# Mutating a minibinder against a DUF1871 protein

The target is a DUF1871 domain-containing protein from Bacteroidota.

Target sequence: MKNIIKGINQILAEWDPLDLGGDISSDEYQSYVPQIMKHIKNEKSLTYCLEQIFINNLETGYDRNNDEHKKKLAAVVEKIIKLQT

Starting binder: SREEYERALSLAISAVYFLSEKFGYDKEKAREFIEALLNASEEEFVQVARKALRRLILFVKENLSPEKREEAKAEVQEAYRAVLRILRKRRQQ

A model of the two together, with the target as the first chain:
Amino acid sequence: MKNIIKGINQILAEWDPLDLGGDISSDEYQSYVPQIMKHIKNEKSLTYCLEQIFINNLETGYDRNNDEHKKKLAAVVEKIIKLQT
Amino acid sequence: SREEYERALSLAISAVYFLSEKFGYDKEKAREFIEALLNASEEEFVQVARKALRRLILFVKENLSPEKREEAKAEVQEAYRAVLRILRKRRQQ
């Protein structure tokens, strides 16, 4: 769905984990939207998908054992799931 | 276009060099990125440049004081913007 795809990109761009800035962030994070779309109906798989993007693609130092990291990622997961309502 | 590629390549190399010389980015990693940028084909360039610029942005975020971040980030952002313009055009084709 085009509206959900745009919504995901906007959420990622606002989150901006690399702090790229608004005119750059939308173009950079658009690459991950197709992968995320596969998981929007399952919170656990979506969380895992975002963790893998953070760990493997963005390489930000995300640590699954860090409660602060998990809390920030969970907020993004919640926003993405809410696009469906 | 060839002109957009050449500009983006020049800006990416300049950003890596600038961060290394002025802001303390690791010189060995900088050399590796510059070599990778120079050796990449025009088709490979976007992936190589995004990787290098992503590492520079993270370096700026994690290692520089707020007063230095703005100057360093602006240099990296200009290069990043040029690279992403090429990517955007490829997505439209």

Every structure and outcome here is a computed prediction, not a laboratory measurement.

## Tyrosine 80 to phenylalanine

The binder's Tyr80, on helix 4, rests against target Leu20, Ile24 and Glu28, and hydrogen-bonds to that glutamate. Would ordering phenylalanine here give a better binder?

Yes, a better one is predicted, and it becomes the incumbent, the design that subsequent mutations build on. Phe80 keeps the same neighbors without the hydrogen bond, so burying the hydroxyl may cost more than the bond repays.

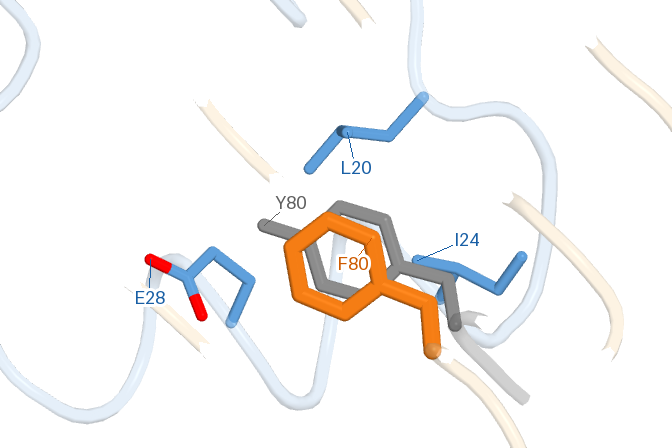
Tyrosine 80 (gray) to phenylalanine (orange), with target Leu20, Ile24 and Glu28 (blue). Dashes in these pictures mark polar contacts in a single prediction; only those that persist from model to model count as bonds in the text.

## Leucine 58 to alanine, arginine 81 to leucine, arginine 91 to glycine

On helix 3, binder Leu58 touches target Leu18. On helix 4, Arg81 meets target Asp23 and Ile24, while Arg91 reaches target Asp27, Gln30 and Ser31. Is this variant going to bind worse?

Yes, far worse in the prediction, and the incumbent stays. No reliable binding arrangement emerges. Lost packing, lost polar bonds and a helix-loosening glycine could each contribute.

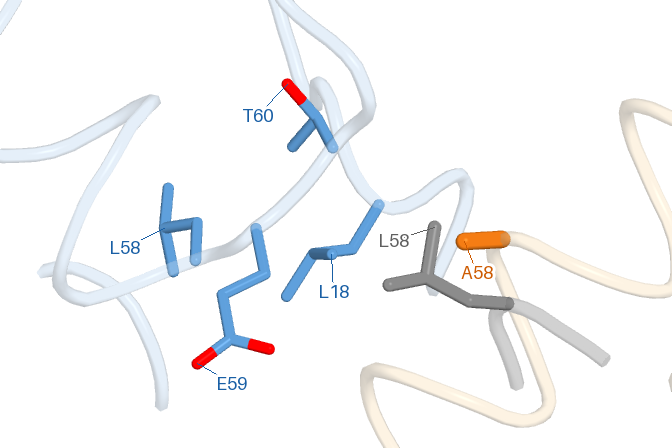
Leucine 58 to alanine, with target Leu18, Leu58, Glu59 and Thr60.

## Tyrosine 5 to arginine, lysine 51 to arginine

Neither Tyr5 on binder helix 1 nor Lys51 on helix 3 touches the target consistently. With arginine at both, how does binding compare with the incumbent's?

It is predicted to be better, and both mutations carry forward. Neither arginine makes a lasting contact, but binder Arg54, Leu58 and Lys61 gain contacts with target Tyr32, Glu59 and Leu18, respectively. Extra positive charge may suit this acidic site.

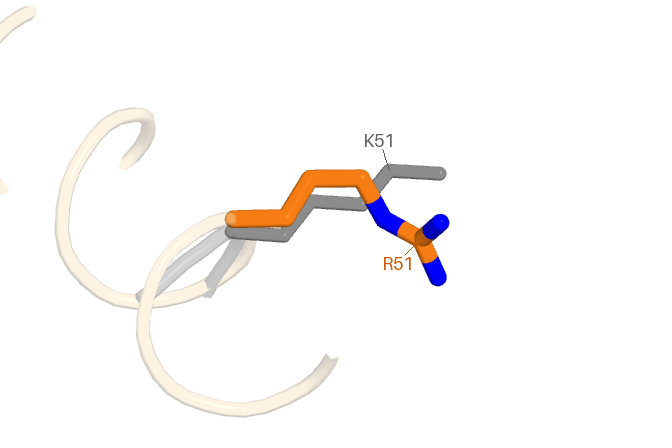
Lysine 51 to arginine, with no target residue near enough to show.

## Phenylalanine 80 to glutamate

Binder Phe80 lies against target Leu20, Ile24 and Glu28. Would ordering glutamate here give a better binder?

No, a far worse one is predicted, and Phe80 stays. The variant finds no convincing placement, probably because it puts a negative charge beside hydrophobic residues and another glutamate.

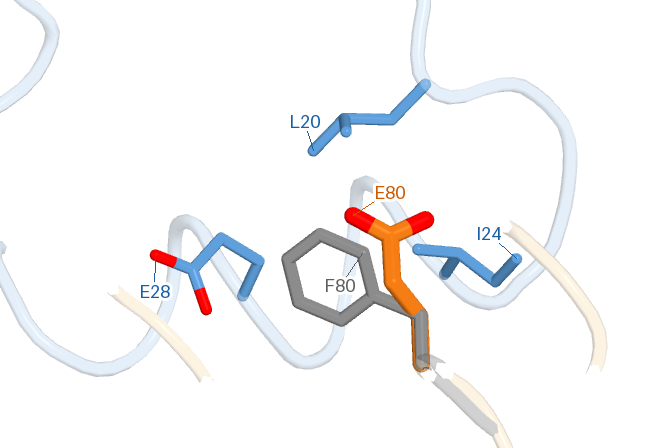
Phenylalanine 80 to glutamate, overlaid on the incumbent's pose, with target Leu20, Ile24 and Glu28.

## Valine 60 to isoleucine, phenylalanine 80 to methionine

Binder Val60, on helix 3, has no regular target partner, whereas Phe80 spans target Leu20, Ile24 and Glu28. Is this variant going to bind worse?

Yes, computed binding is far worse, and the pair is dropped. Ile60 remains out of steady contact, and Met80 reaches only target Leu20. A flexible chain seems a poor substitute for the ring, though neither mutation is tested alone.

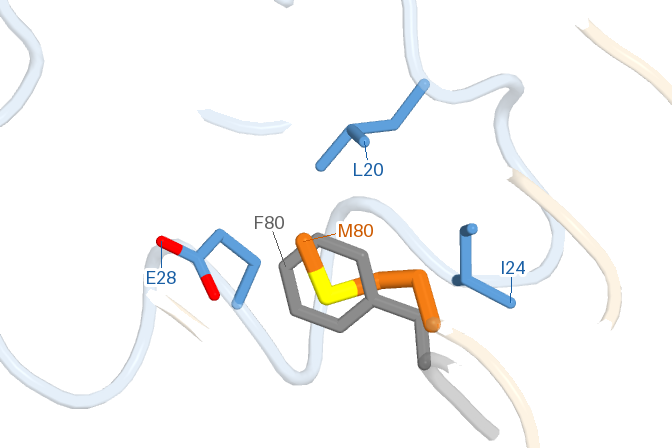
Phenylalanine 80 to methionine, with target Leu20, Ile24 and Glu28.

## Isoleucine 57 to phenylalanine

Binder Ile57, on helix 3, sits against Leu18 and Leu20 of a target loop. Following the change to phenylalanine, how does the binder compare?

It is expected to bind better and becomes the incumbent. Phe57 touches only target Leu20, and binder Arg51 gains a salt bridge to target Glu59, while some other contacts lapse. The broad ring may fit the loop better, but the contacts alone do not settle it.

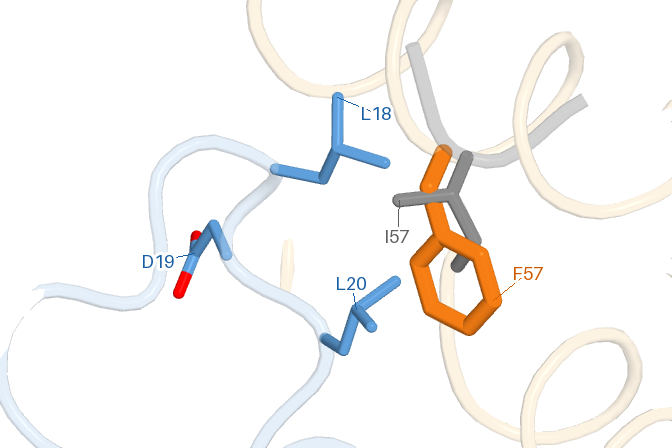
Isoleucine 57 to phenylalanine, with target Leu18, Asp19 and Leu20.

## Arginine 55 to lysine

Binder Arg55, on helix 3, forms a salt bridge with target Glu59. Would ordering lysine instead give a better binder?

No, the prediction is a worse binder, so Arg55 remains. Lys55 keeps the bridge, leaving the loss unexplained by contacts. Arginine's flat, charged tip may offer better geometry.

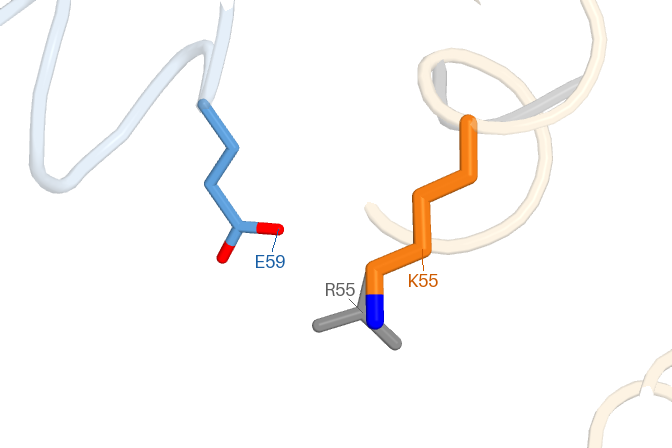
Arginine 55 to lysine, with target Glu59.

## Isoleucine 34 to arginine

Binder Ile34, on helix 2, makes no persistent target contact. Is the arginine variant going to bind worse?

No, it is predicted to bind about equally, and the incumbent stands. Arg34 also stays clear of the target, which probably explains the tie.

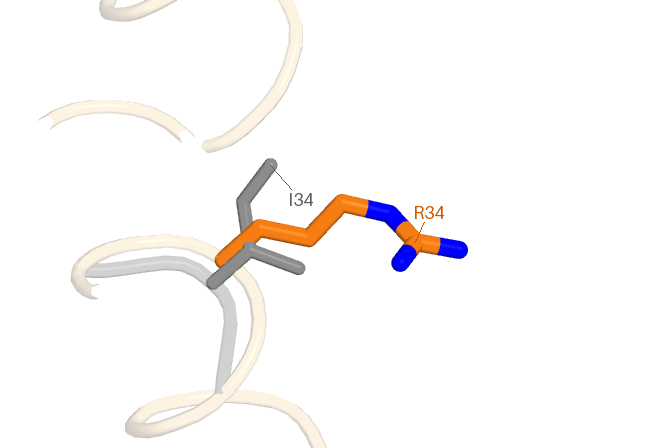
Isoleucine 34 to arginine, with no target residue within drawing range.

## Phenylalanine 80 to tyrosine

Binder Phe80 now leans on target Ile24 and Glu28. With tyrosine restored, how does the binder compare with the incumbent?

Its modelled binding is far worse, and Phe80 stays. Tyr80 touches target Ile24 and hydrogen-bonds to target Glu28, while binder Arg91 loses its hydrogen bonds to target Gln30 and Ser31. Accommodating the hydroxyl may disturb how helix 4 sits.

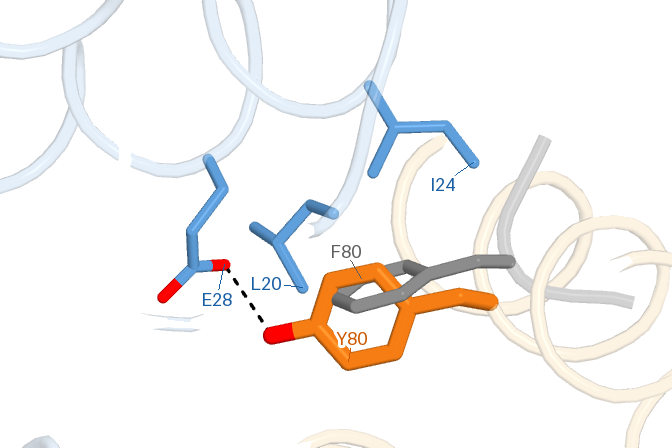
Phenylalanine 80 to tyrosine, with target Leu20, Ile24 and Glu28.

## Serine 20 to glutamate, isoleucine 34 to arginine, arginine 88 to lysine

Binder Ser20 (helix 1) and Ile34 lack stable target contacts, while Arg88 (helix 4) pairs with target Asp27. Would ordering these mutations together give a better binder?

Yes, by prediction, and all three carry forward. Glu20 and Arg34 remain unengaged. Lys88 keeps the salt bridge and also nestles against target Asp27, while binder Leu58, Leu84 and Arg91 regain contacts. Lysine may fit more snugly, but this trial does not isolate it.

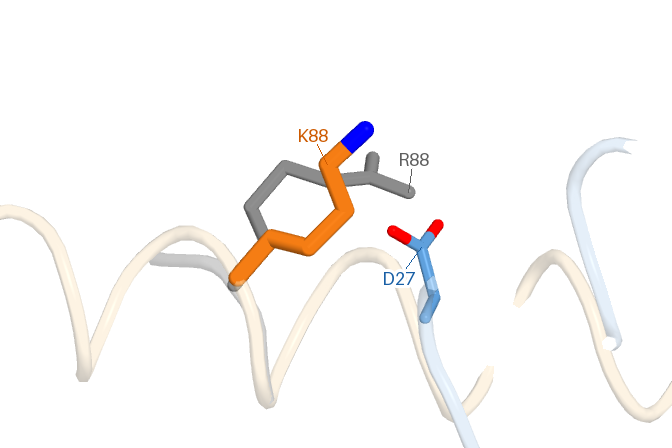
Arginine 88 to lysine, with target Asp27.

## Glutamate 62 to methionine, leucine 87 to glutamine

Binder Glu62 (helix 3) grazes target Thr60, and Leu87 (helix 4) just brushes target Ser31. Is this variant going to bind worse?

Yes, weaker binding is predicted, and neither mutation is kept. Met62 has no steady partner, Gln87 still skims target Ser31, and the contacts just regained disappear. These edge positions may influence the fit indirectly.

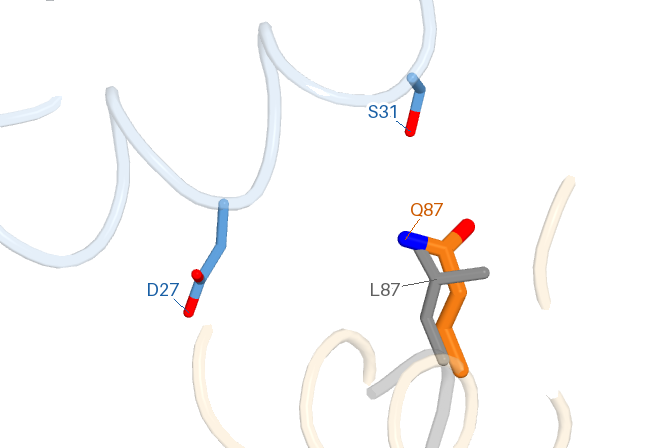
Leucine 87 to glutamine, with target Asp27 and Ser31.

## Arginine 54 to leucine, glutamate 62 to isoleucine, glutamine 77 to leucine

Binder Arg54, on helix 3, touches target Leu18 and bonds to the target's Glu28, Tyr32 and Asn57 backbone. Binder Glu62 skims target Thr60, and Gln77, on helix 4, meets the target's Leu20 backbone and Ile24. Following these mutations, how does the binder compare?

It is predicted to bind far worse, and the incumbent holds. No dependable complex emerges, plausibly because hydrophobic side chains cannot replace the salt bridge and hydrogen bonds.

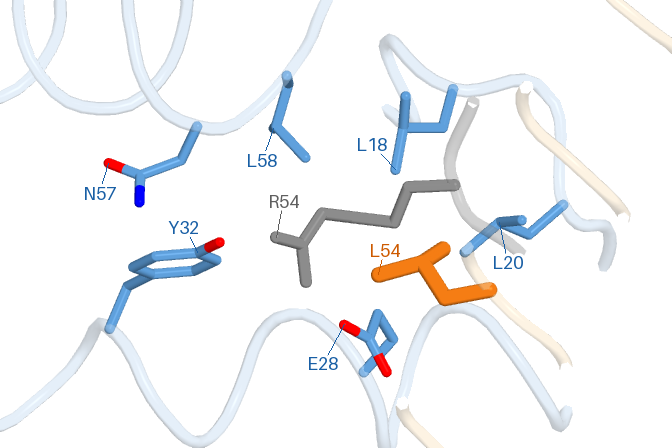
Arginine 54 to leucine, with target residues including Leu18, Glu28, Tyr32 and Asn57.

## Phenylalanine 57 to asparagine

Binder Phe57 presses against target Leu20. Would ordering asparagine here give a better binder?

No, a far worse one is expected, so Phe57 remains. The asparagine still touches target Leu20 and hydrogen-bonds to the backbone of target Leu18 and Asp19. Those bonds apparently cannot repay the lost hydrophobic surface.

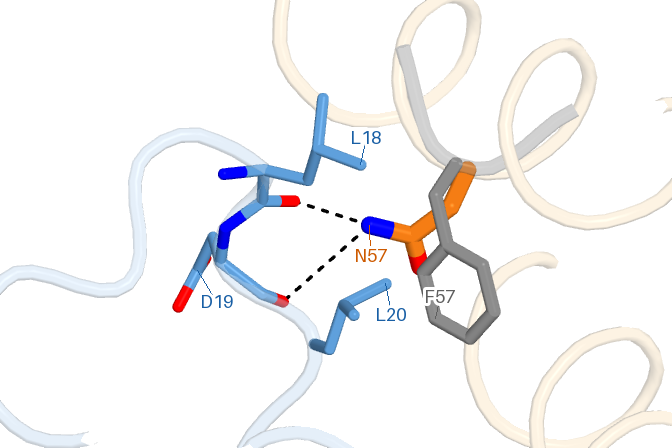
Phenylalanine 57 to asparagine, with target Leu18, Asp19 and Leu20.

## Phenylalanine 57 to leucine, leucine 58 to valine, arginine 81 to histidine

Binder Phe57 touches target Leu20, and binder Leu58 covers target Leu18, Glu59 and Thr60. Binder Arg81 bridges to target Asp23 and lies along target Ile24. Is this variant going to bind worse?

Yes, according to the prediction, and it is discarded. Leu57 retains target Leu20, but Val58 keeps only target Thr60. Still against target Ile24, His81 trades the salt bridge for hydrogen bonds to the target's Leu20 and Gly21 backbone. Together, the smaller side chains probably fill the interface less well.

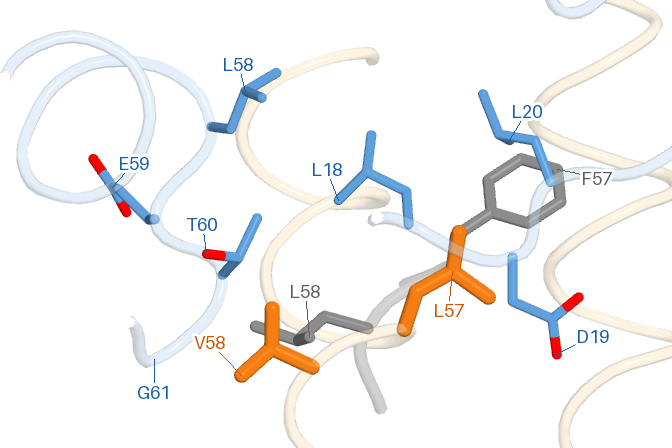
Leucine 58 to valine and phenylalanine 57 to leucine, with target residues including Leu18, Leu20, Glu59 and Thr60.

## Arginine 54 to histidine, lysine 73 to aspartate

Binder Arg54 links target Leu18, Glu28, Tyr32 and Asn57, while Lys73, on helix 4, holds target Asp19 by side chain and backbone. After both mutations, how does the binder compare?

Computed binding is far worse, leaving the incumbent in place. His54 contacts only target Leu18 and Glu28, and Asp73 disengages. Losing both positive charges likely hurts, even though binder Arg69 takes over the bridge to target Asp19.

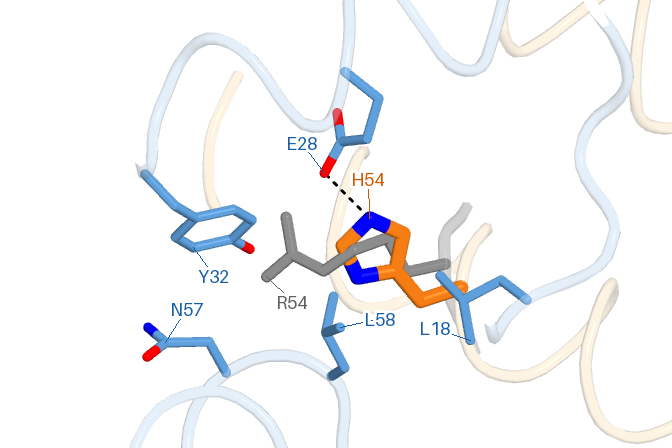
Arginine 54 to histidine, with target residues including Leu18, Glu28, Tyr32 and Asn57.

## Arginine 91 to histidine

Binder Arg91 hydrogen-bonds to the target's Gln30, Ser31 and Asp27 backbone. Would ordering histidine here give a better binder?

No, a worse one is predicted, and Arg91 stays. His91 makes no lasting contact, probably because it is too short.

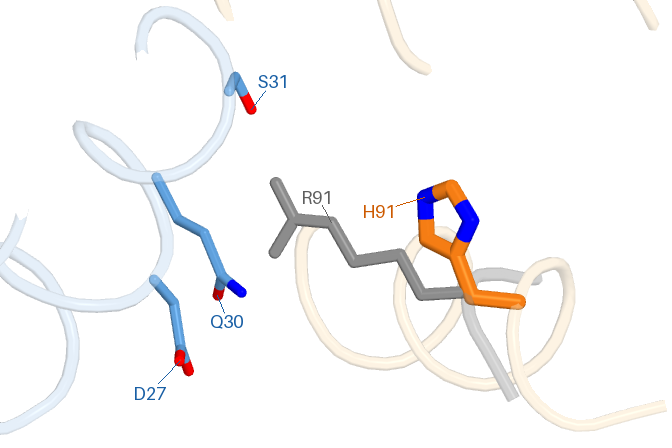
Arginine 91 to histidine, with target Asp27, Gln30 and Ser31.

## What the target wants

The best design, predicted to bind far better than the start and with a confidently modelled interface, carries Arg5, Glu20, Arg34, Arg51, Phe57, Phe80 and Lys88.

Final sequence: SREERERALSLAISAVYFLEEKFGYDKEKAREFREALLNASEEEFVQVARRALRRLFLFVKENLSPEKREEAKAEVQEAFRAVLRILKKRRQQ

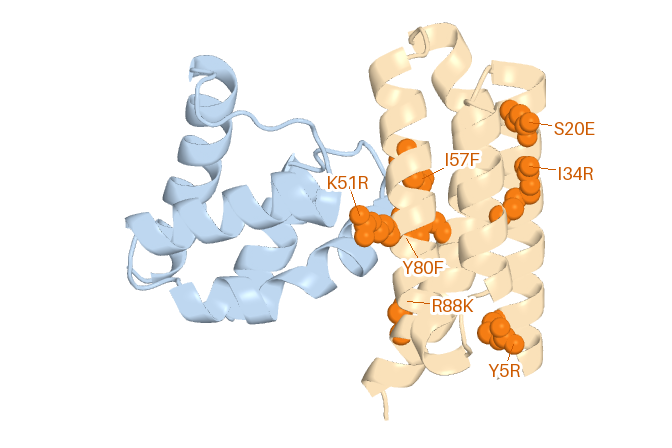
The final complex, with the target pale blue, the binder pale orange and mutated side chains as orange spheres.

The predictions favor a hydrophobic center on binder helices 3 and 4. Phenylalanines at 57 and 80 and leucines at 58 and 84 together cover target Leu18, Leu20 and Ile24.

Around it, they favor long, positive side chains: binder Arg50 and Arg54 for target Glu28, Arg51 and Arg55 for target Glu59, Lys73 for target Asp19, Arg81 for target Asp23, and Lys88 for target Asp27. Binder Gln77 and Arg91 add hydrogen bonds. Single mutations support the choices at 55, 57, 80 and 91, while the others rest on grouped mutations or modelled contacts.

They disfavor polar groups at binder positions 57 and 80, even ones that gain hydrogen bonds, as well as lysine at 55 and the removal of positive charges facing this acidic surface.